Designing a nanobody against a Cyclophyllidea FABP

The target is a FABP domain-containing protein from Cyclophyllidea.

Target sequence: MEKFLGIWKVESNEDFHKFLNHFGVPSPLARLVASFGSTTEFSRIDENTYEIAISSVKGKTQAAFKLGEEFNEKCSGDTLLKSKITIDNGVMKHFQYGGNDDITTTRTINGELMTVIYNVGDLTCSRIYKRCTK

Starting nanobody, numbered sequentially along the chain: QVQLVESGGGLVQAGGSLRLSCAASGRTDSIDYMGWFRQAPGKERDIVAAIILFAGSTYYADSVKGRFTISRDNAKNTVYLQMNSLKPEDTAVYYCNALIFDIDRGPVPRSWGQGTQVTVSS

Folding the sequences together gives this model.
Amino acid sequence: MEKFLGIWKVESNEDFHKFLNHFGVPSPLARLVASFGSTTEFSRIDENTYEIAISSVKGKTQAAFKLGEEFNEKCSGDTLLKSKITIDNGVMKHFQYGGNDDITTTRTINGELMTVIYNVGDLTCSRIYKRCTK
Amino acid sequence: QVQLVESGGGLVQAGGSLRLSCAASGRTDSIDYMGWFRQAPGKERDIVAAIILFAGSTYYADSVKGRFTISRDNAKNTVYLQMNSLKPEDTAVYYCNALIFDIDRGPVPRSWGQGTQVTVSS
Repeated sequence: MEKFLGIWKVESNEDFHKFLNHFGVPSPLARLVASFGSTTEFSRIDENTYEIAISSVKGKTQAAFKLGEEFNEKCSGDTLLKSKITIDNGVMKHFQYGGNDDITTTRTINGELMTVIYNVGDLTCSRIYKRCTK
Repeated sequence: QVQLVESGGGLVQAGGSLRLSCAASGRTDSIDYMGWFRQAPGKERDIVAAIILFAGSTYYADSVKGRFTISRDNAKNTVYLQMNSLKPEDTAVYYCNALIFDIDRGPVPRSWGQGTQVTVSS
């Protein structure tokens, strides 16, 4: 978990619009939405408890979690998903279910960059995040 | 949760006009996207027009550009589809759809209406 702590800002998203296409958003609008910035923050609350906070043009969401344990994650619009976050061999997997589709997000770190891969059914797309210096 | 109700469909002669309404209720302040889709018999559901509510950006399928206009009334949480110069090939059930999306996480509740029939006679 220690490598993931801190603030991460979207650096690039070459194919993230495909994720929105999966939900029926037409490509020109999906590309527009994908162009907005997003920030993910991981922080430690106590010895075994962490927080994920996500900020975008829609506002901020946050949830407390323990690795390997299910937690409720509030998405935009007050929808609650059941989520679980695990880390194995430096690879973070973030599972989300209870929505229309199950999503697995994989996060890996190489230096100051974090590669984020989204899987929904057969769809795979990615974003690159960069660590903020502050 | 968002509930959607379409209305305004009907029978119209080619060259005529109709205005469809999609009224949203429930957690409507969170809606980011509303779209109109149509499904003709034996065909898949196709996108017609859509709007990103917080940006005002719109999309139209090539087959309806210049003839159809999507608009909204924020006070009533309603989007409209003004359909002008209607053709027989516009005959379909029209559905509206709404998304609440988290740009960073993806999965969001989707809502579909029950549909409204539009029939264009030649």

All structures and binding outcomes here are computed predictions, with no laboratory measurement behind them.

The first variant changes the nanobody's CDR2, with I to F at position 52 and Y to W at position 59. Together they are predicted to destabilize the complex. I52 rests against the target's helical residues L29 and V33, whereas the larger phenylalanine keeps V33 but trades L29 for F36. W59 covers the target's P26, P28 and L29 just as tyrosine does, so the extra bulk finds no new partner.

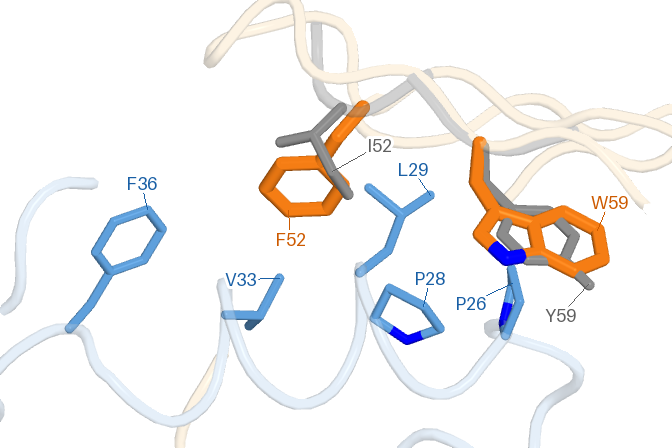
I to F at 52 and Y to W at 59 near the target's P26, P28, L29, V33 and F36, with old side chains gray, new ones orange and target residues blue. The close-ups each come from a single predicted structure, whose polar contacts are dashed; the discussion ignores those that don't recur across predictions.

Next, Y to W at position 59 is paired with R to K at position 110, in CDR3. Predicted stability is about unchanged, and the starting design stays. W59 again keeps the same partners, while K110 retains arginine's contact with the target's F23 and adds N100. Tryptophan seems tolerable here, which casts suspicion on F52 in the previous variant without proving it responsible.

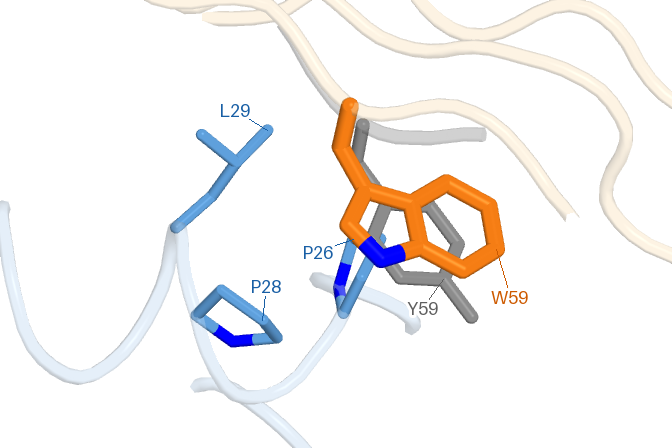
Y to W at 59 beside the target's P26, P28 and L29.

F to W at position 54, in CDR2, comes with F to Y at position 101, in CDR3. The pair is computed to be unfavorable. W54 lies on the target's F36 and V57 as before. Y101 holds on to the target's V33 and adds backbone-mediated hydrogen bonds with K58 and S76, so the contacts do not explain the decline.

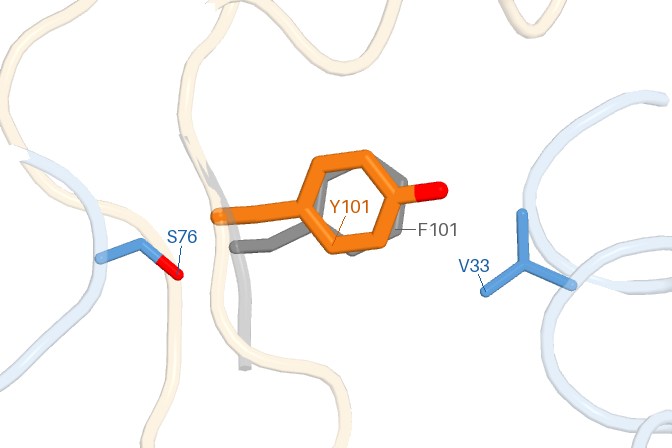
F to Y at 101 with the target's V33 and S76.

On its own, F to Y at position 101 is also predicted to destabilize the complex. Phenylalanine sits against the target's V33, but the tyrosine variant cannot be placed reliably, leaving its contacts uncertain. One plausible reading is that a hydroxyl is costly to bury in these greasy surroundings.

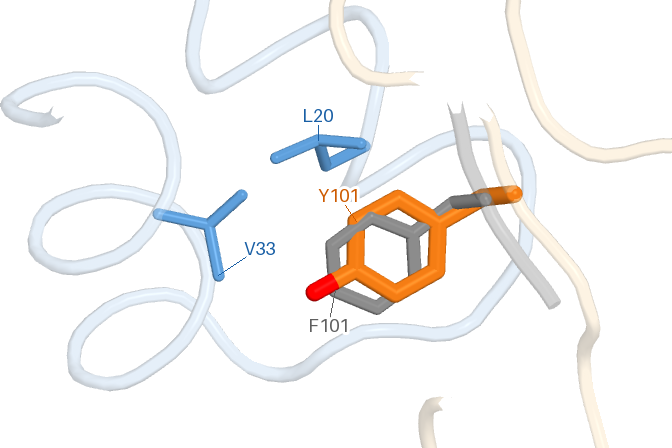
F to Y at 101 near the target's L20 and V33.

Another variant combines I to V at position 52 with I to V at position 100, in CDR3. The computed effect is neutral. V52 keeps the target's V33 but lets go of L29, while V100 settles against the target's S76, which isoleucine only grazes. Neither replacement is kept.

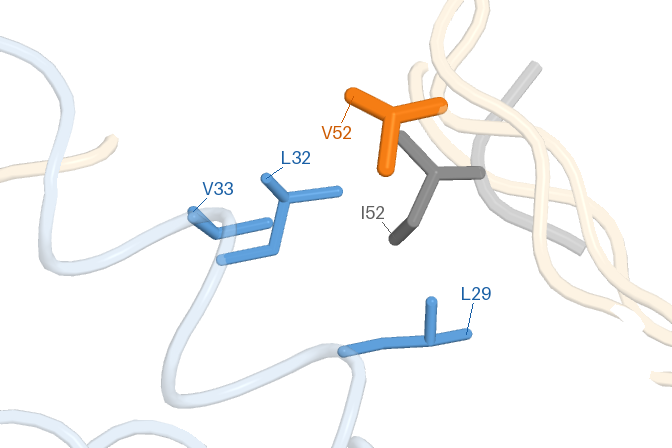
I to V at 52 with the target's L29, L32 and V33.

Further along CDR3, R to K at position 105 and P to Y at position 107 arrive together. They are predicted to stabilize the complex, making this the best design so far. R105 forms a salt bridge with the target's E73. Lysine gives up that bridge but keeps a hydrogen bond to T61 and lies along the strand residues E73, K74 and C75. P107 hardly reaches the target, whereas tyrosine spreads over C75, T79, L81 and G99. Covering that surface with a ring may well help, though the two replacements share the credit.

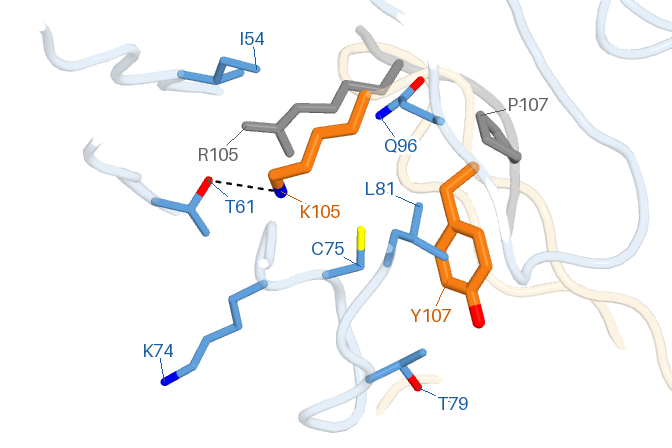
R to K at 105 and P to Y at 107 among the target's I54, T61, K74, C75, T79, L81 and Q96.

With both carried forward, the next replacement is A to R at position 50, in CDR2. It is computed to be strongly unfavorable. Alanine only brushes the target's L29, while arginine presses on G24, P26 and L29 and hydrogen bonds to the G24 backbone. Meanwhile the nanobody's Y33 loses the target's P26, and its I52 loses V33. A long, charged side chain probably crowds this spot and displaces useful neighbors.

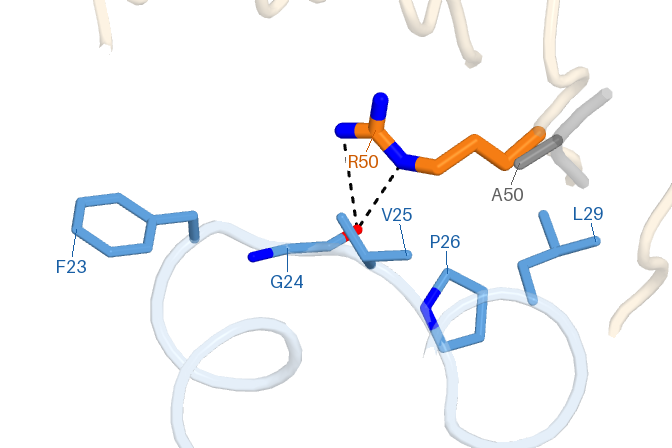
A to R at 50 beside the target's F23, G24, V25, P26 and L29.

F to D at position 101 and V to P at position 108, both in CDR3, are predicted to destabilize the complex severely. In the best design so far, F101 touches the target's L20, V25 and V33, and V108 touches F19 and F23. The variant has no dependable modelled arrangement. A charge among hydrophobic residues would be costly, in keeping with the tyrosine result, but proline could also distort the loop.

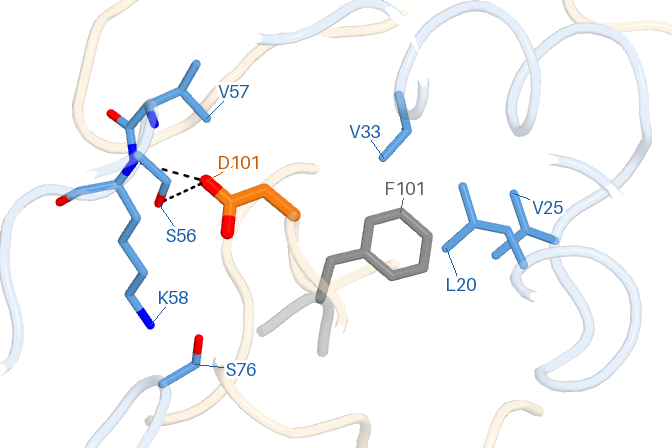
F to D at 101 amid the target's L20, V25, V33, S56, V57, K58 and S76.

Next door, D to Q at position 102 is computed to be unfavorable. Aspartate hydrogen bonds to both the side chain and the backbone of the target's S76. Glutamine bonds to the backbone of C75 and S76 but misses the serine side chain, and the nanobody's K105 slips off C75. The shorter, charged residue may simply fit this strand better.

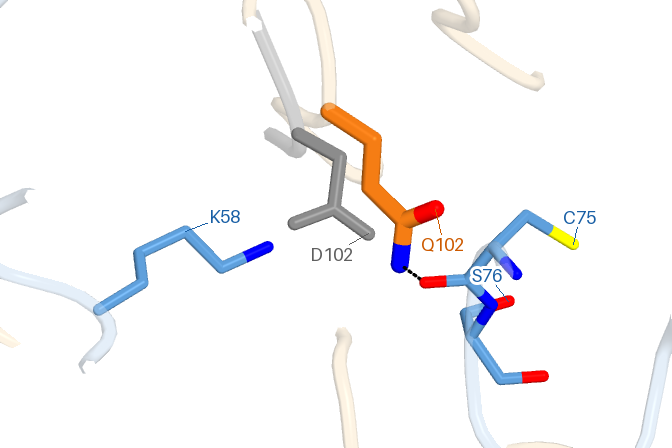
D to Q at 102 near the target's K58, C75 and S76.

Tested alone, I to V at position 52 leaves predicted stability essentially where it was. Valine touches the target's L29 and V33 just as isoleucine does, suggesting that either branched side chain suits this helix. Isoleucine stays.

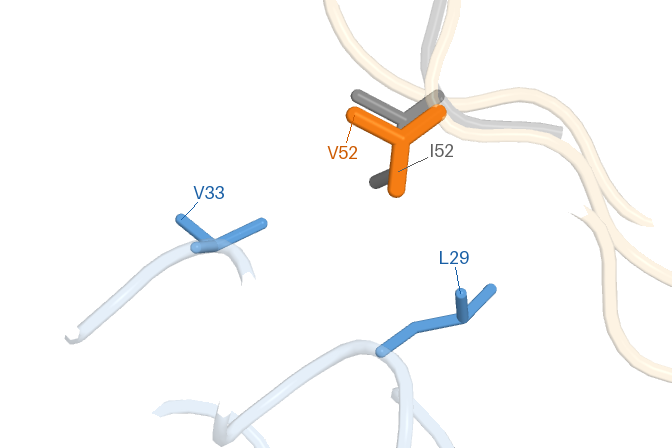
I to V at 52 against the target's L29 and V33.

The following variant has S to R at position 57, in CDR2, and P to L at position 109, in CDR3. The combination is computed to be favorable and becomes the best design so far. Serine scarcely meets the target's L29 and L32, while arginine lies against both, presumably using its hydrocarbon stem. L109, like proline, only skims the target's N100, but the neighboring V108 gains a backbone-to-backbone hydrogen bond with that residue. Either replacement could be responsible, and both are kept.

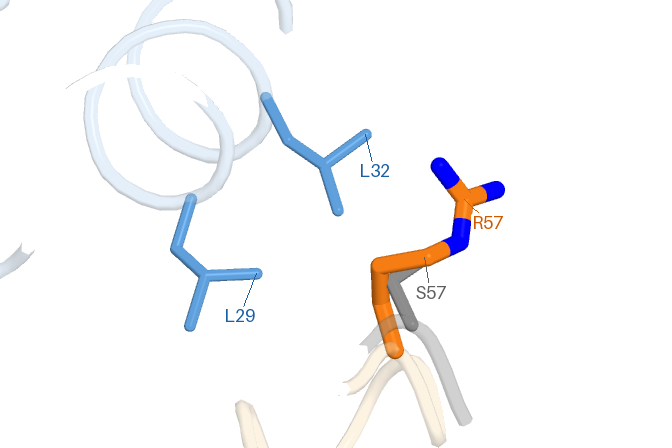
S to R at 57 beside the target's L29 and L32.

D to S at position 104 and R to I at position 110, both in CDR3, come out as destabilizing in the prediction. Serine preserves aspartate's hydrogen bond to the target's S38 but loses the salt bridge with R127 and the contact with I54. I110 largely withdraws from the target's F23 and N100, both of which arginine engages. Leaving R127 without its countercharge is a likely cost, although both sites lose something.

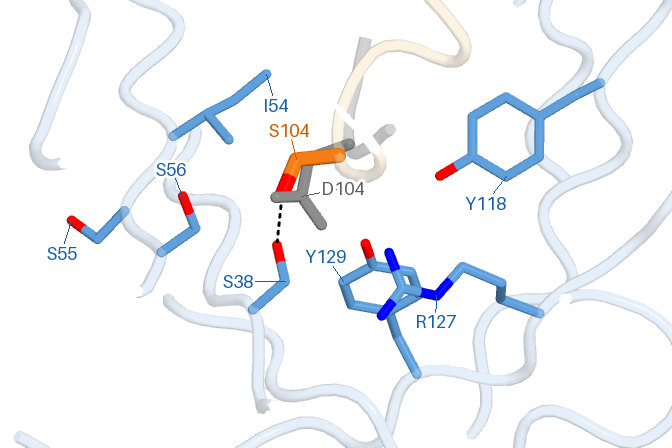
D to S at 104 among the target's S38, I54, S55, S56, Y118, R127 and Y129.

A different pair, I to E at position 103 and D to W at position 104, is computed to be unfavorable too. The nanobody's I103 nestles among the target's F16, F19, L20 and V33, and glutamate keeps only F16 and V33 while bringing a charge into an oily patch. W104 leans on the target's S38 and S56 but forms neither the S38 hydrogen bond nor the R127 salt bridge. Both replacements look chemically mismatched, and their effects cannot be separated.

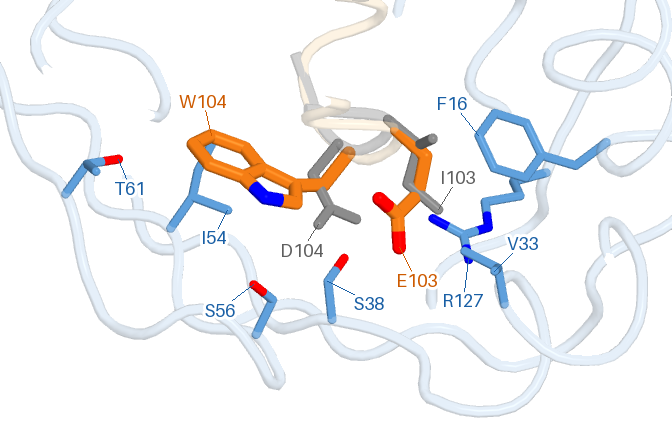
I to E at 103 and D to W at 104 with the target's F16, V33, S38, I54, S56, T61 and R127.

G to M at position 106, also in CDR3, is predicted to stabilize the complex, and this variant is now the best design so far. Glycine has no side chain and makes only glancing contact. Methionine reaches the target's helical F16 and F19 and its strand residues I103, Y118 and V120. This replacement is made alone, so the gain is its own, most likely because a flexible, nonpolar chain fills an empty hydrophobic pocket.

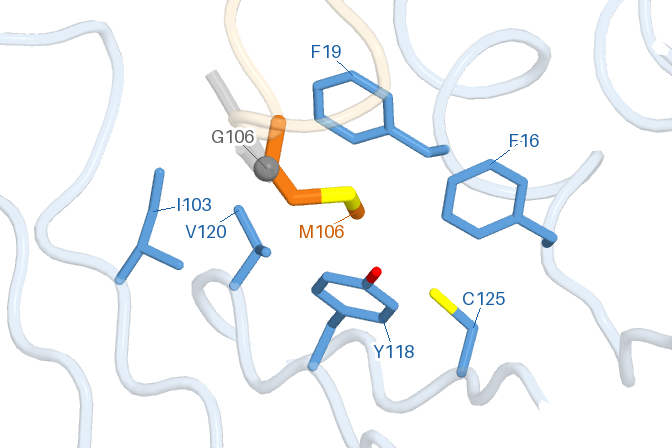
G to M at 106 among the target's F16, F19, I103, Y118, V120 and C125.

Y to A at position 33, in CDR1, together with I to Y at position 51, in CDR2, carries a large predicted loss of stability. Y33 covers the target's V25, P26 and L29, while I51 is marginal to the interface, and neither new residue holds a lasting contact. The nanobody's I52, R57 and Y59 each lose a partner as well. Removing the ring at 33 may undermine this whole patch, though Y51 could also disturb CDR2.

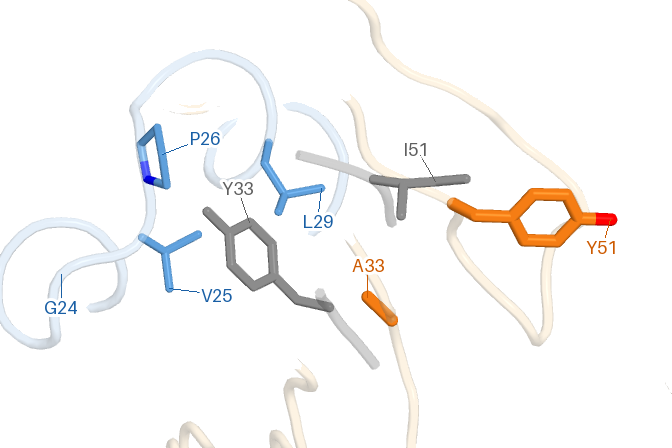
Y to A at 33 and I to Y at 51 near the target's G24, V25, P26 and L29.

S to H at position 30, in CDR1, makes no appreciable difference to computed stability. Serine is just within reach of the target's K58, and histidine rests on G77 instead. This loop contact appears to add little, and serine is retained.

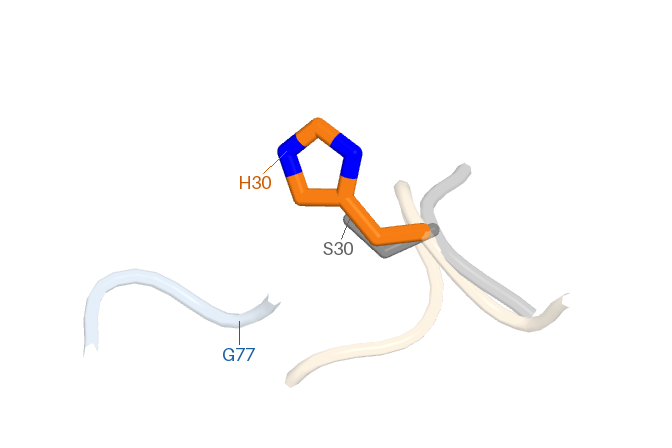
S to H at 30 next to the target's G77.

The best design overall carries S to R at position 57, R to K at 105, G to M at 106, P to Y at 107 and P to L at 109. It is predicted to form a much more stable complex than the starting nanobody, with a confidently modelled interface.

Final sequence: QVQLVESGGGLVQAGGSLRLSCAASGRTDSIDYMGWFRQAPGKERDIVAAIILFAGRTYYADSVKGRFTISRDNAKNTVYLQMNSLKPEDTAVYYCNALIFDIDKMYVLRSWGQGTQVTVSS

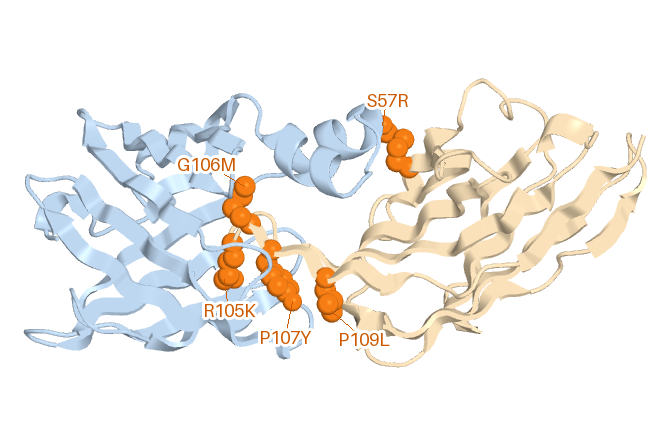
The whole final complex, with the target pale blue, the nanobody pale orange and the side chains that differ from the start as orange spheres.

Against this target, the predictions favor a CDR3 that supplies nonpolar side chains to the hydrophobic surface around F16, F19, L20, F23 and V33. In the nanobody, that means phenylalanine at 101, isoleucine at 103, valine at 108 and methionine at 106, the one gain traced to a single replacement. Polar partners belong beside them: aspartate at 104 for the target's R127 and S38, and aspartate at 102 for S76. Lysine at 105 and tyrosine at 107 are favored as a pair along the target's strands.

On the target's stretch from V25 to F36, the predictions favor keeping aromatic rings at nanobody positions 33, 54 and 59, isoleucine or valine at 52, and a small residue at 50. Arginine at 57 is favored in company with leucine at 109. They argue against arginine at 50, tyrosine at 101 and glutamine at 102. Less certainly, since these come from paired replacements, they discourage charges at 101 or 103, losing the acid at 104 and removing the ring at 33.